The target is 7,8-dihydroneopterin aldolase from Gammaproteobacteria.

Target sequence: MDKLQIAGLRVSAVIGVHAWERQLRQPLLIDLSLEMDATAAAASDQIDDALDYGAVARRVTELIETSSFQLIETLAESIASTVLDEFAPASITVKIDKPGAVPRAQGVSIEIKRS

Starting minibinder sequence: GITVYELAEEFADYFHYDEEFLEAAQKLIDERGGDLSPEELARLLYDNFEMASFEYLRFYAENMARYYDKQQ

Modelled complex:
């Protein structure tokens, strides 16, 4: 199975449990990996046969920007379910990084895979 | 507005630091005269507590302060 990857997608979201977090957008870094079959697109060289990674990125950005989840786990699950439902890859891996969430660390991240 | 001491308390609570951290931070604030901006607090913490990113520390300090200043 081939993979299409969107790496380092920068999106701001309302995320977290604290009152001050509910009123601002925090930067997140998102990686997406979609398992899919690229054979038809490679054979035809026609964009209509390819998974539209631009549309995936736009849809995920919109989802994140309009969300207000408390937990990055919940946001990751919502992203995975949306991409599976609307783009039908064989599977999706979603990684969400919340930079600076632990001051001694570069960030905290969750990575999930769904199919 | 929120004092720098109150901001340090909110920081410690949000990031789950204990009283030992807060006492150390307060001592450093005292040494600087007790009147620091959120950015200056972030710099103090970055320089003294092995924190990974000044920019994200500043982001948190400034936005916490902004929120609590609005609560007056």
């Amino acid at each position: 199975m081939d993979k299409l990857q969107i790496a380092g997608l920068r999106v701001s979201a309302v995320i977290g449990v604290h009152a001050w977090e509910r009123q601002l957008r925090q930067p997140l870094l998102i990686d997406l990996s979609l398992e899919m079959d690229a054979t038809a697109a490679a054979a035809s060289d026609q964009i209509d046969d390819a998974l539209d990674y631009g549309a995936v990125a736009r849809r995920v950005t919109e989802l994140i920007e309009t969300s207000s989840f408390q937990l990055i786990e919940t946001l990751a699950e919502s992203i995975a379910s949306t991409v599976l439902d609307e783009f039908a890859p064989a599977s999706i891996t979603v990684k969400i990084d919340k930079p600076g969430a632990v001051p001694r660390a570069q960030g905290v991240s969750i990575e999930i895979k769904r199919s | 507005g929120i004092t720098v001491y109150e901001l340090a308390e909110e920081f410690a609570d949000y990031f789950h630091y204990d009283e030992e951290f807060l006492e150390a931070a307060q001592k450093l604030i005292d040494e600087r005269g007790g009147d620091l901006s959120p950015e200056e607090l972030a710099r103090l913490l970055y320089d003294n507590f092995e924190m990974a990113s000044f920019e994200y520390l500043r982001f948190y300090a400034e936005n916490m302060a902004r929120y609590y200043d609005k609560q007056q």

All structures and binding outcomes here are computed predictions, with no measurements behind them.

## Mutant 1: positions 57, 60 and 67

The thing to know about p.Leu57Trp, p.Tyr60Met and p.Tyr67Asn is that together they weaken the predicted interaction. In the parent, binder Tyr60 hydrogen-bonds to target Gln26 and the Pro99 backbone, binder Tyr67 lies against target Ala19, Trp20 and Gln23, and binder Leu57 grazes target Pro103. The mutant cannot be placed reliably, so its contacts are unknown and no single edit can be blamed. The starting design remains the parent.

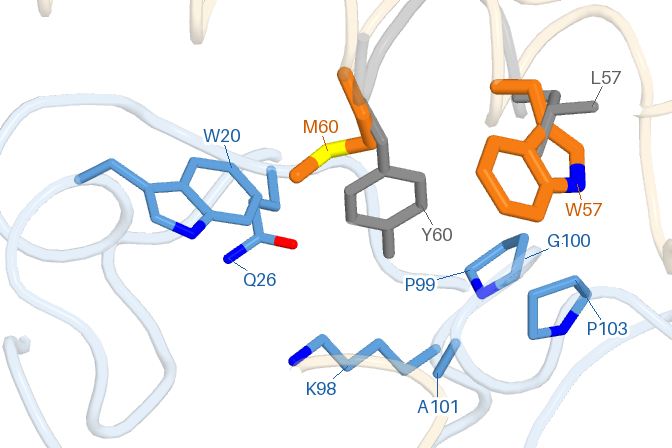
p.Tyr60Met and p.Leu57Trp overlaid on the parent's pose near target Trp20, Gln26, Pro99 and Pro103, with old side chains gray, new ones orange and target residues blue. Dashes in these pictures mark polar contacts in a single prediction; the discussion ignores those that don't recur across predictions.

## Mutant 2: positions 53 and 56

Model output for p.Ser53Asp with p.Tyr56Met: improved binding to the target. In binder helix 4, Met56 keeps the tyrosine's contacts with target Pro99 and Gly100 and also reaches Pro27. Binder loop residue 53, previously without a lasting contact, now brushes target Pro103. Flexible, nonpolar methionine may fit the prolines better than a rigid ring, though the two edits are not separated. Both are carried forward.

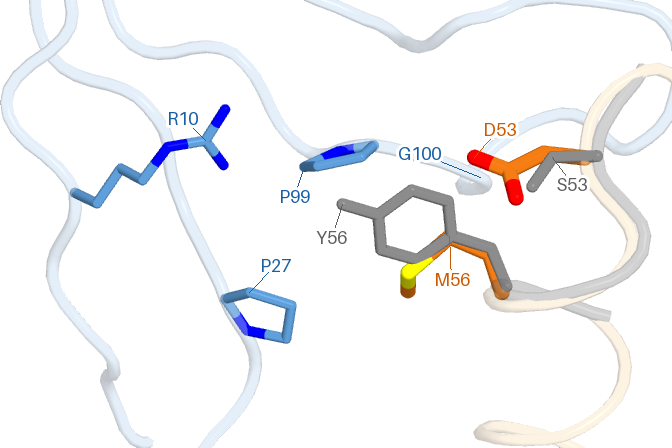
p.Tyr56Met and p.Ser53Asp with target Arg10, Pro27, Pro99 and Gly100.

## Mutant 3: position 14

The edit p.Tyr14Asp makes predicted binding stronger. In binder helix 1, tyrosine rests on target His18, Trp20 and Glu21 and hydrogen-bonds to Glu21 and Lys98. Aspartate stays against target His18, adds a backbone hydrogen bond there and hydrogen-bonds to Trp20, suggesting that a short acceptor suits the indole NH. Elsewhere, binder Ala52 gains contact with target Gln106, while binder Phe15 and Tyr17 lose their packing on target Ala101 and Pro103, respectively. Asp14 is kept.

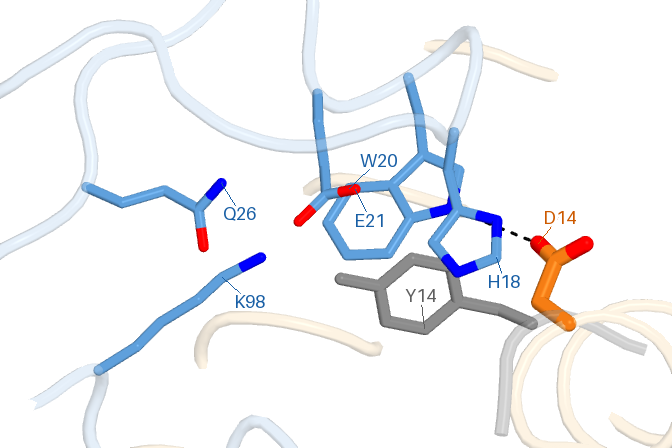
p.Tyr14Asp with target His18, Trp20, Glu21 and Lys98.

## Mutant 4: positions 15, 61 and 66

Following p.Phe15Tyr, p.Ala61Leu and p.Arg66Ala, this binder is predicted to bind more strongly. Either ring at binder position 15 sits against target Trp20 and Pro103, and positions 61 and 66 in binder helix 4 make no persistent target contact before or after. Binder Tyr60 gains packing against target Gln26, but the contacts do not reveal which edit helps. All three pass into the parent.

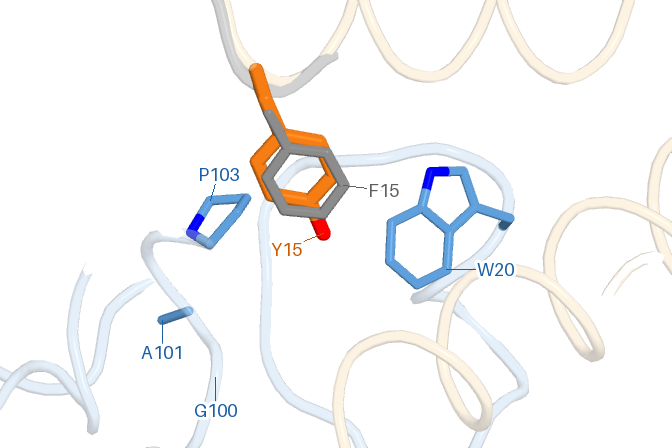
p.Phe15Tyr with target Trp20, Gly100, Ala101 and Pro103.

## Mutant 5: position 67

What is modeled in this case is p.Tyr67Asn alone, and it appears to impair binding severely. The parent's Tyr67, toward the end of helix 4, covers target Ala19 and Trp20, whereas the mutant has no dependable bound structure. A short, polar amide probably cannot replace the ring's broad surface on this nonpolar patch. Tyr67 stays.

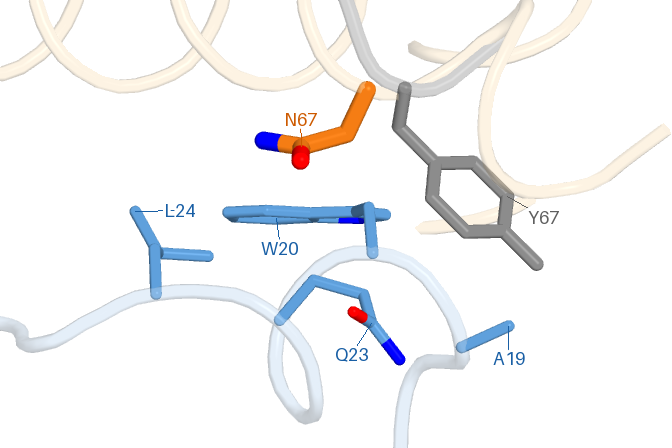
p.Tyr67Asn with target Ala19, Trp20, Gln23 and Leu24.

## Mutant 6: position 56

Following p.Met56Val, the target is expected to be bound less well than by the parent. Binder Met56 spans target Pro27, Pro99 and Gly100, but valine touches only Pro99, and binder Tyr15 also loses contact with target Trp20. Nonpolar character alone seems insufficient: valine, like the original tyrosine, misses target Pro27. Met56 is retained.

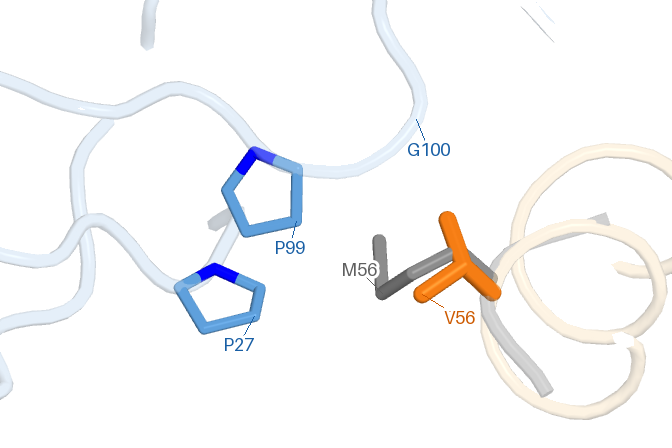
p.Met56Val with target Pro27, Pro99 and Gly100.

## Mutant 7: positions 64 and 67

Taken together, p.Met64Asp and p.Tyr67Phe greatly weaken the predicted interaction. The parent's Met64 and Tyr67 both lean on target Trp20, with Tyr67 also meeting target Ala19. How the mutant would sit is uncertain. Burying a carboxylate against the indole could be costly, but an effect of the missing tyrosine hydroxyl cannot be excluded. Neither edit is kept.

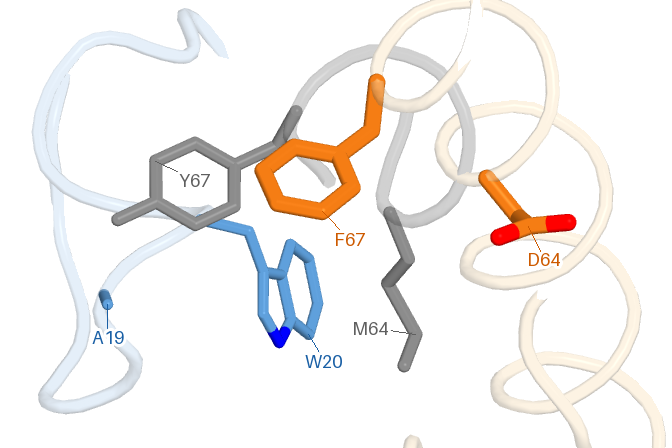
p.Tyr67Phe and p.Met64Asp overlaid on the parent's pose, with target Ala19 and Trp20.

## Mutant 8: position 60

For p.Tyr60His, the model gives improved binding. In binder helix 4, histidine preserves the packing against target Trp20 and Gly100 and the hydrogen bond to Gln26. It gives up tyrosine's packing on target Gln26 and its hydrogen bond to the Pro99 backbone. Those losses do not explain the gain, though a smaller polar ring may fit with less strain. His60 joins the parent.

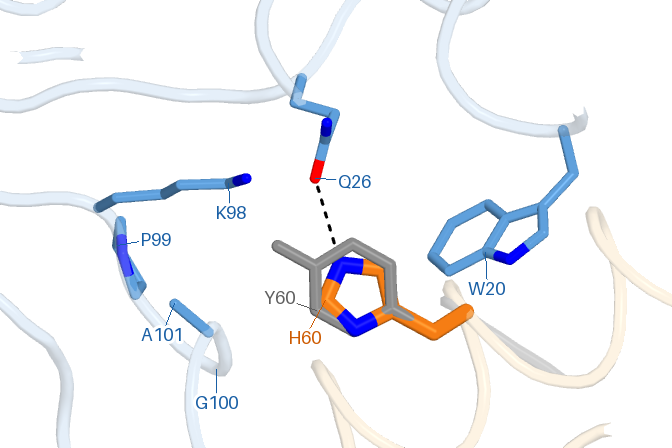
p.Tyr60His with target Trp20, Gln26, Pro99 and Gly100.

## Mutant 9: positions 15, 52 and 67

Combining p.Tyr15Val, p.Ala52Met and p.Tyr67Ile makes predicted binding much weaker. In the parent, binder Tyr15 and Tyr67 both touch target Trp20, and binder loop residue Ala52 lies along target Arg104 to Gln106, with backbone hydrogen bonds to Pro103 and Gln106. No trustworthy placement emerges for the mutant. Loss of the rings and crowding between the loops are both plausible causes. The parent is unchanged.

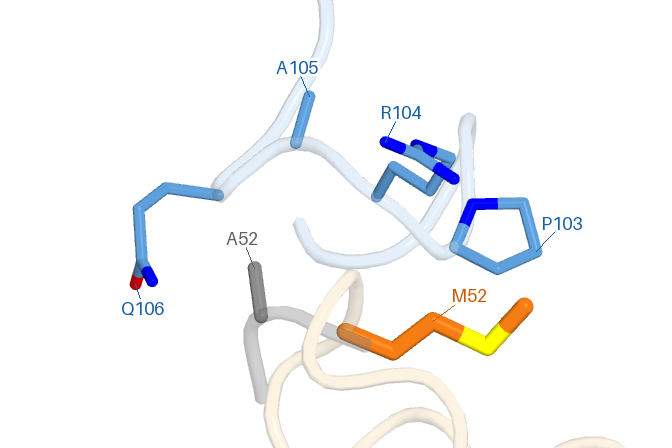
p.Ala52Met overlaid on the parent's pose, with target Pro103, Arg104, Ala105 and Gln106.

## Mutant 10: position 64

Following p.Met64Trp, this binder is predicted to bind far more weakly. Both side chains contact target Trp20, but the surroundings change: binder Asp14 trades its hydrogen bond to target Trp20 for one to His18, and binder Asn63 now touches target Trp20. The bulky new ring may disturb the fit around the target's tryptophan. Met64 stays.

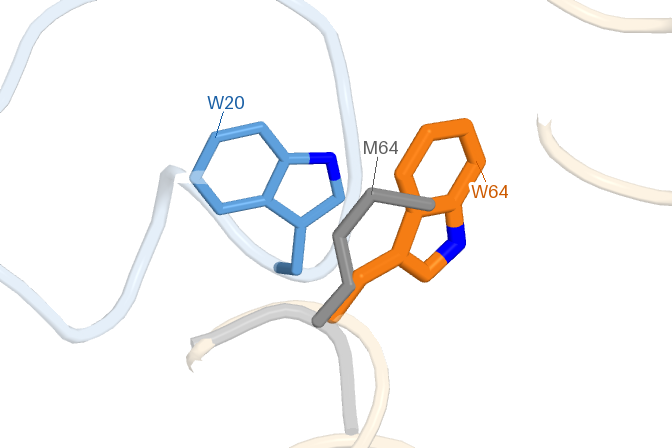
p.Met64Trp with target Trp20.

## Mutant 11: positions 10, 27 and 41

Modeled here are p.Glu10Ile, p.Lys27Arg and p.Leu41Phe, which together appear to enhance binding. They lie in binder helices 1, 2 and 3, respectively, and none has a lasting target contact before or after. The contacts leave the gain unexplained, although an effect on the binder's own fold is possible. All three are carried forward.

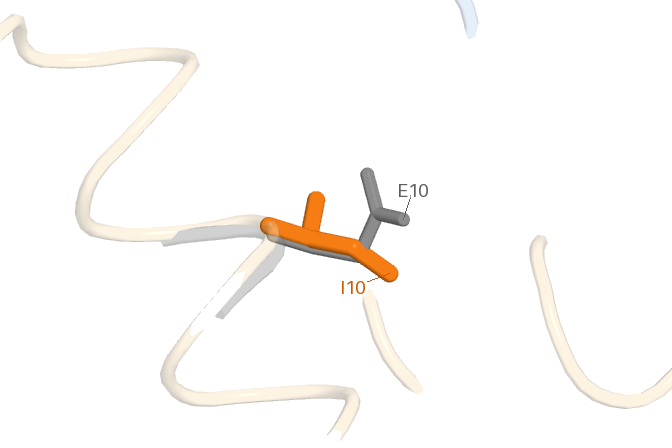
p.Glu10Ile, with no target residue near enough to be drawn.

## Mutant 12: positions 50, 59 and 67

With p.Glu50Arg, p.Phe59Ile and p.Tyr67Met, the target is expected to be bound far less well than by the parent. In binder helix 4, Ile59 loses phenylalanine's hold on target Leu24 and Gln26, while Met67 still covers target Ala19 and Trp20. Binder loop residue 50 only skims target Arg104 either way, but now shares its charge. New contacts elsewhere, including a hydrogen bond from binder His60 to the target Gly100 backbone, evidently do not compensate. Lost packing at 59 is a possible cause, though not isolated. The edits are dropped.

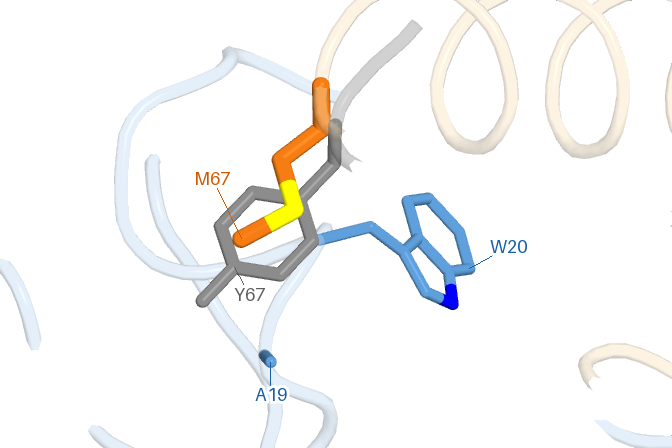
p.Tyr67Met with target Ala19 and Trp20.

## Mutant 13: positions 17 and 59

The thing to know about p.Tyr17Phe with p.Phe59Trp is that the pair sharply weakens the modeled interaction. Binder Trp59 keeps contact with target Gln26 but leaves Leu24 for Arg25 and Pro27, and binder loop residue 17 loses its faint touch on target Pro103 and Arg104. Binder Asp14 no longer hydrogen-bonds to target Trp20, and binder Met56 parts from target Gly100. The larger ring may shift the binder, though either edit could contribute. The parent stands.

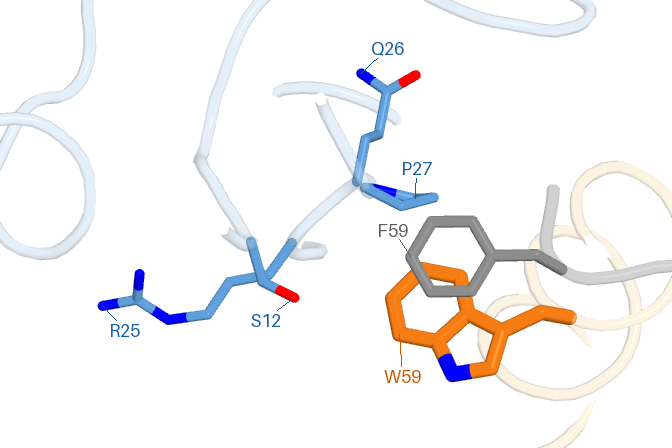
p.Phe59Trp with the parent overlaid on the mutant's pose, near target Ser12, Arg25, Gln26 and Pro27.

## Mutant 14: positions 14, 53 and 60

Model output for p.Asp14Tyr, p.Asp53Ser and p.His60Arg: heavily impaired binding. Binder Arg60 retains histidine's contacts and adds a salt bridge with target Glu21 and a hydrogen bond to the Gly100 backbone, but brings positive charge close to target Lys98. Binder Tyr14 hydrogen-bonds to target Glu21 instead of Trp20, undoing an earlier favorable edit, and binder residue 53 remains peripheral. Repulsion and the lost hydrogen bond may outweigh the additions. None of the edits is kept.

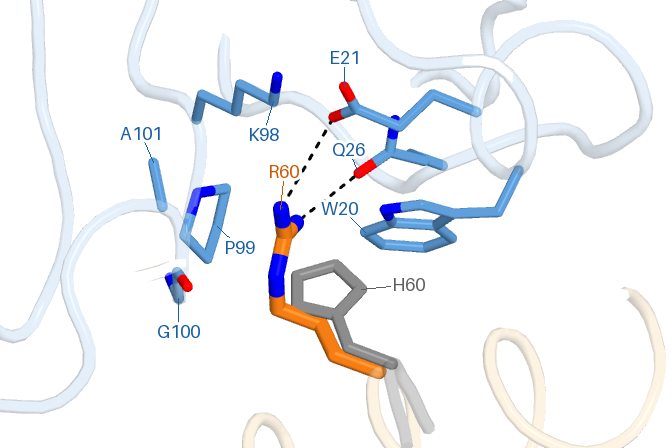
p.His60Arg with target Trp20, Glu21, Gln26, Lys98 and Gly100.

## Mutant 15: positions 12, 15 and 52

Together, p.Ala12Val, p.Tyr15Phe and p.Ala52Gly make computed binding weaker. Binder Gly52 keeps the backbone hydrogen bonds to target Pro103 and Gln106 but loses alanine's packing along Arg104 to Gln106. Binder Phe15 touches target Trp20 in addition to Pro103, and binder residue 12 stays out of the interface. The missing methyl group or a floppier loop could account for the decline, but the edits are not separated. The parent is retained.

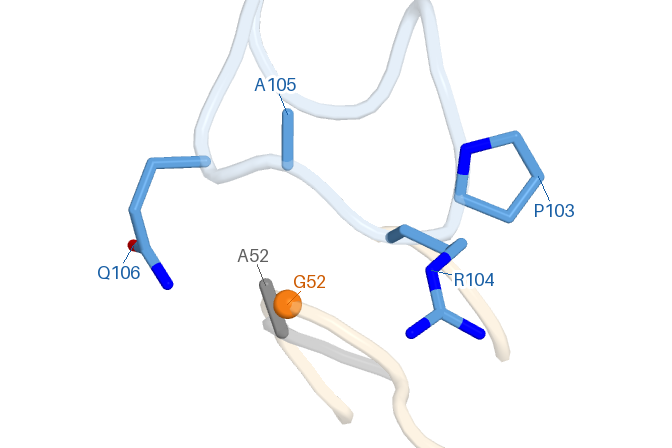
p.Ala52Gly with target Pro103, Arg104, Ala105 and Gln106.

## Mutant 16: positions 14, 59 and 64

Following p.Asp14Trp, p.Phe59Tyr and p.Met64Trp, this binder is predicted to bind much more weakly. In the parent, binder Asp14 hydrogen-bonds to target Trp20, binder Met64 rests against that same ring, and binder Phe59 meets target Leu24 and Gln26. The mutant's bound position is too uncertain to interpret. Tryptophan at 64 is unfavorable alone, but the share of the other edits is unknown. All three are discarded.

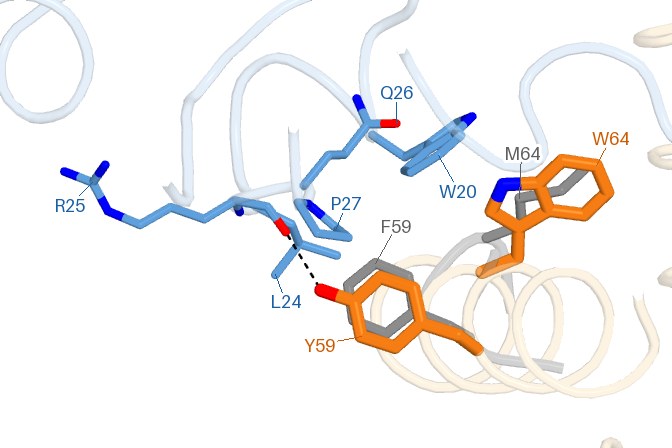
p.Phe59Tyr and p.Met64Trp with target Trp20, Leu24, Arg25, Gln26 and Pro27.

## What the predictions favor

The best design is mutant 11, predicted to bind far better than the starting design and with a confidently modeled interface. It carries p.Glu10Ile, p.Tyr14Asp, p.Phe15Tyr, p.Lys27Arg, p.Leu41Phe, p.Ser53Asp, p.Tyr56Met, p.Tyr60His, p.Ala61Leu and p.Arg66Ala.

Final sequence: GITVYELAEIFADDYHYDEEFLEAAQRLIDERGGDLSPEEFARLLYDNFEMADFEMLRFHLENMAAYYDKQQ

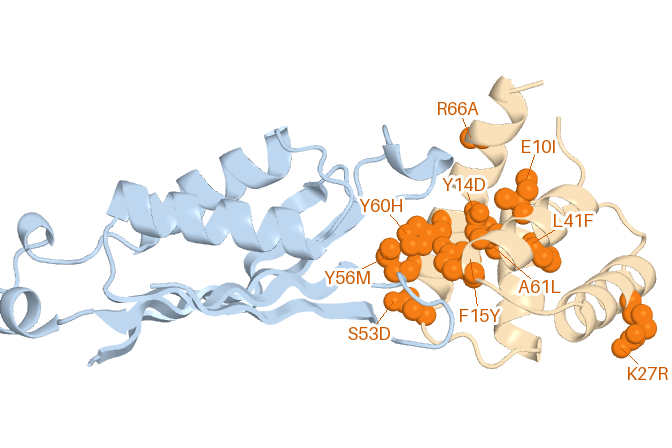
The final complex, with the target pale blue, the binder pale orange and side chains that differ from the start as orange spheres.

The predictions favor surrounding target Trp20 with closely fitted binder side chains: a short hydrogen-bond acceptor at 14 (Asp), a compact polar ring at 60 that also hydrogen-bonds to target Gln26 (His), a flexible nonpolar chain at 64 (Met) and a broad ring at 67 (Tyr). At binder position 56 they favor methionine, which spans target Pro27, Pro99 and Gly100. Each of these preferences is supported by a single-edit mutant.

Binder Phe59 and Asn63 cover target Leu24, binder Phe11, Tyr15 and Met51 gather around target Pro103, and binder Ala52 holds the target's Pro103 to Gln106 loop through backbone hydrogen bonds and close packing. Keeping phenylalanine at 59 and alanine at 52 appears preferable, though that evidence comes only from combined edits.

In the binder, the predictions disfavor tyrosine at 14, valine at 56, tryptophan at 64 and asparagine at 67. More tentatively, they argue against negative charge at 64 beside target Trp20 and positive charge at 60 beside target Lys98.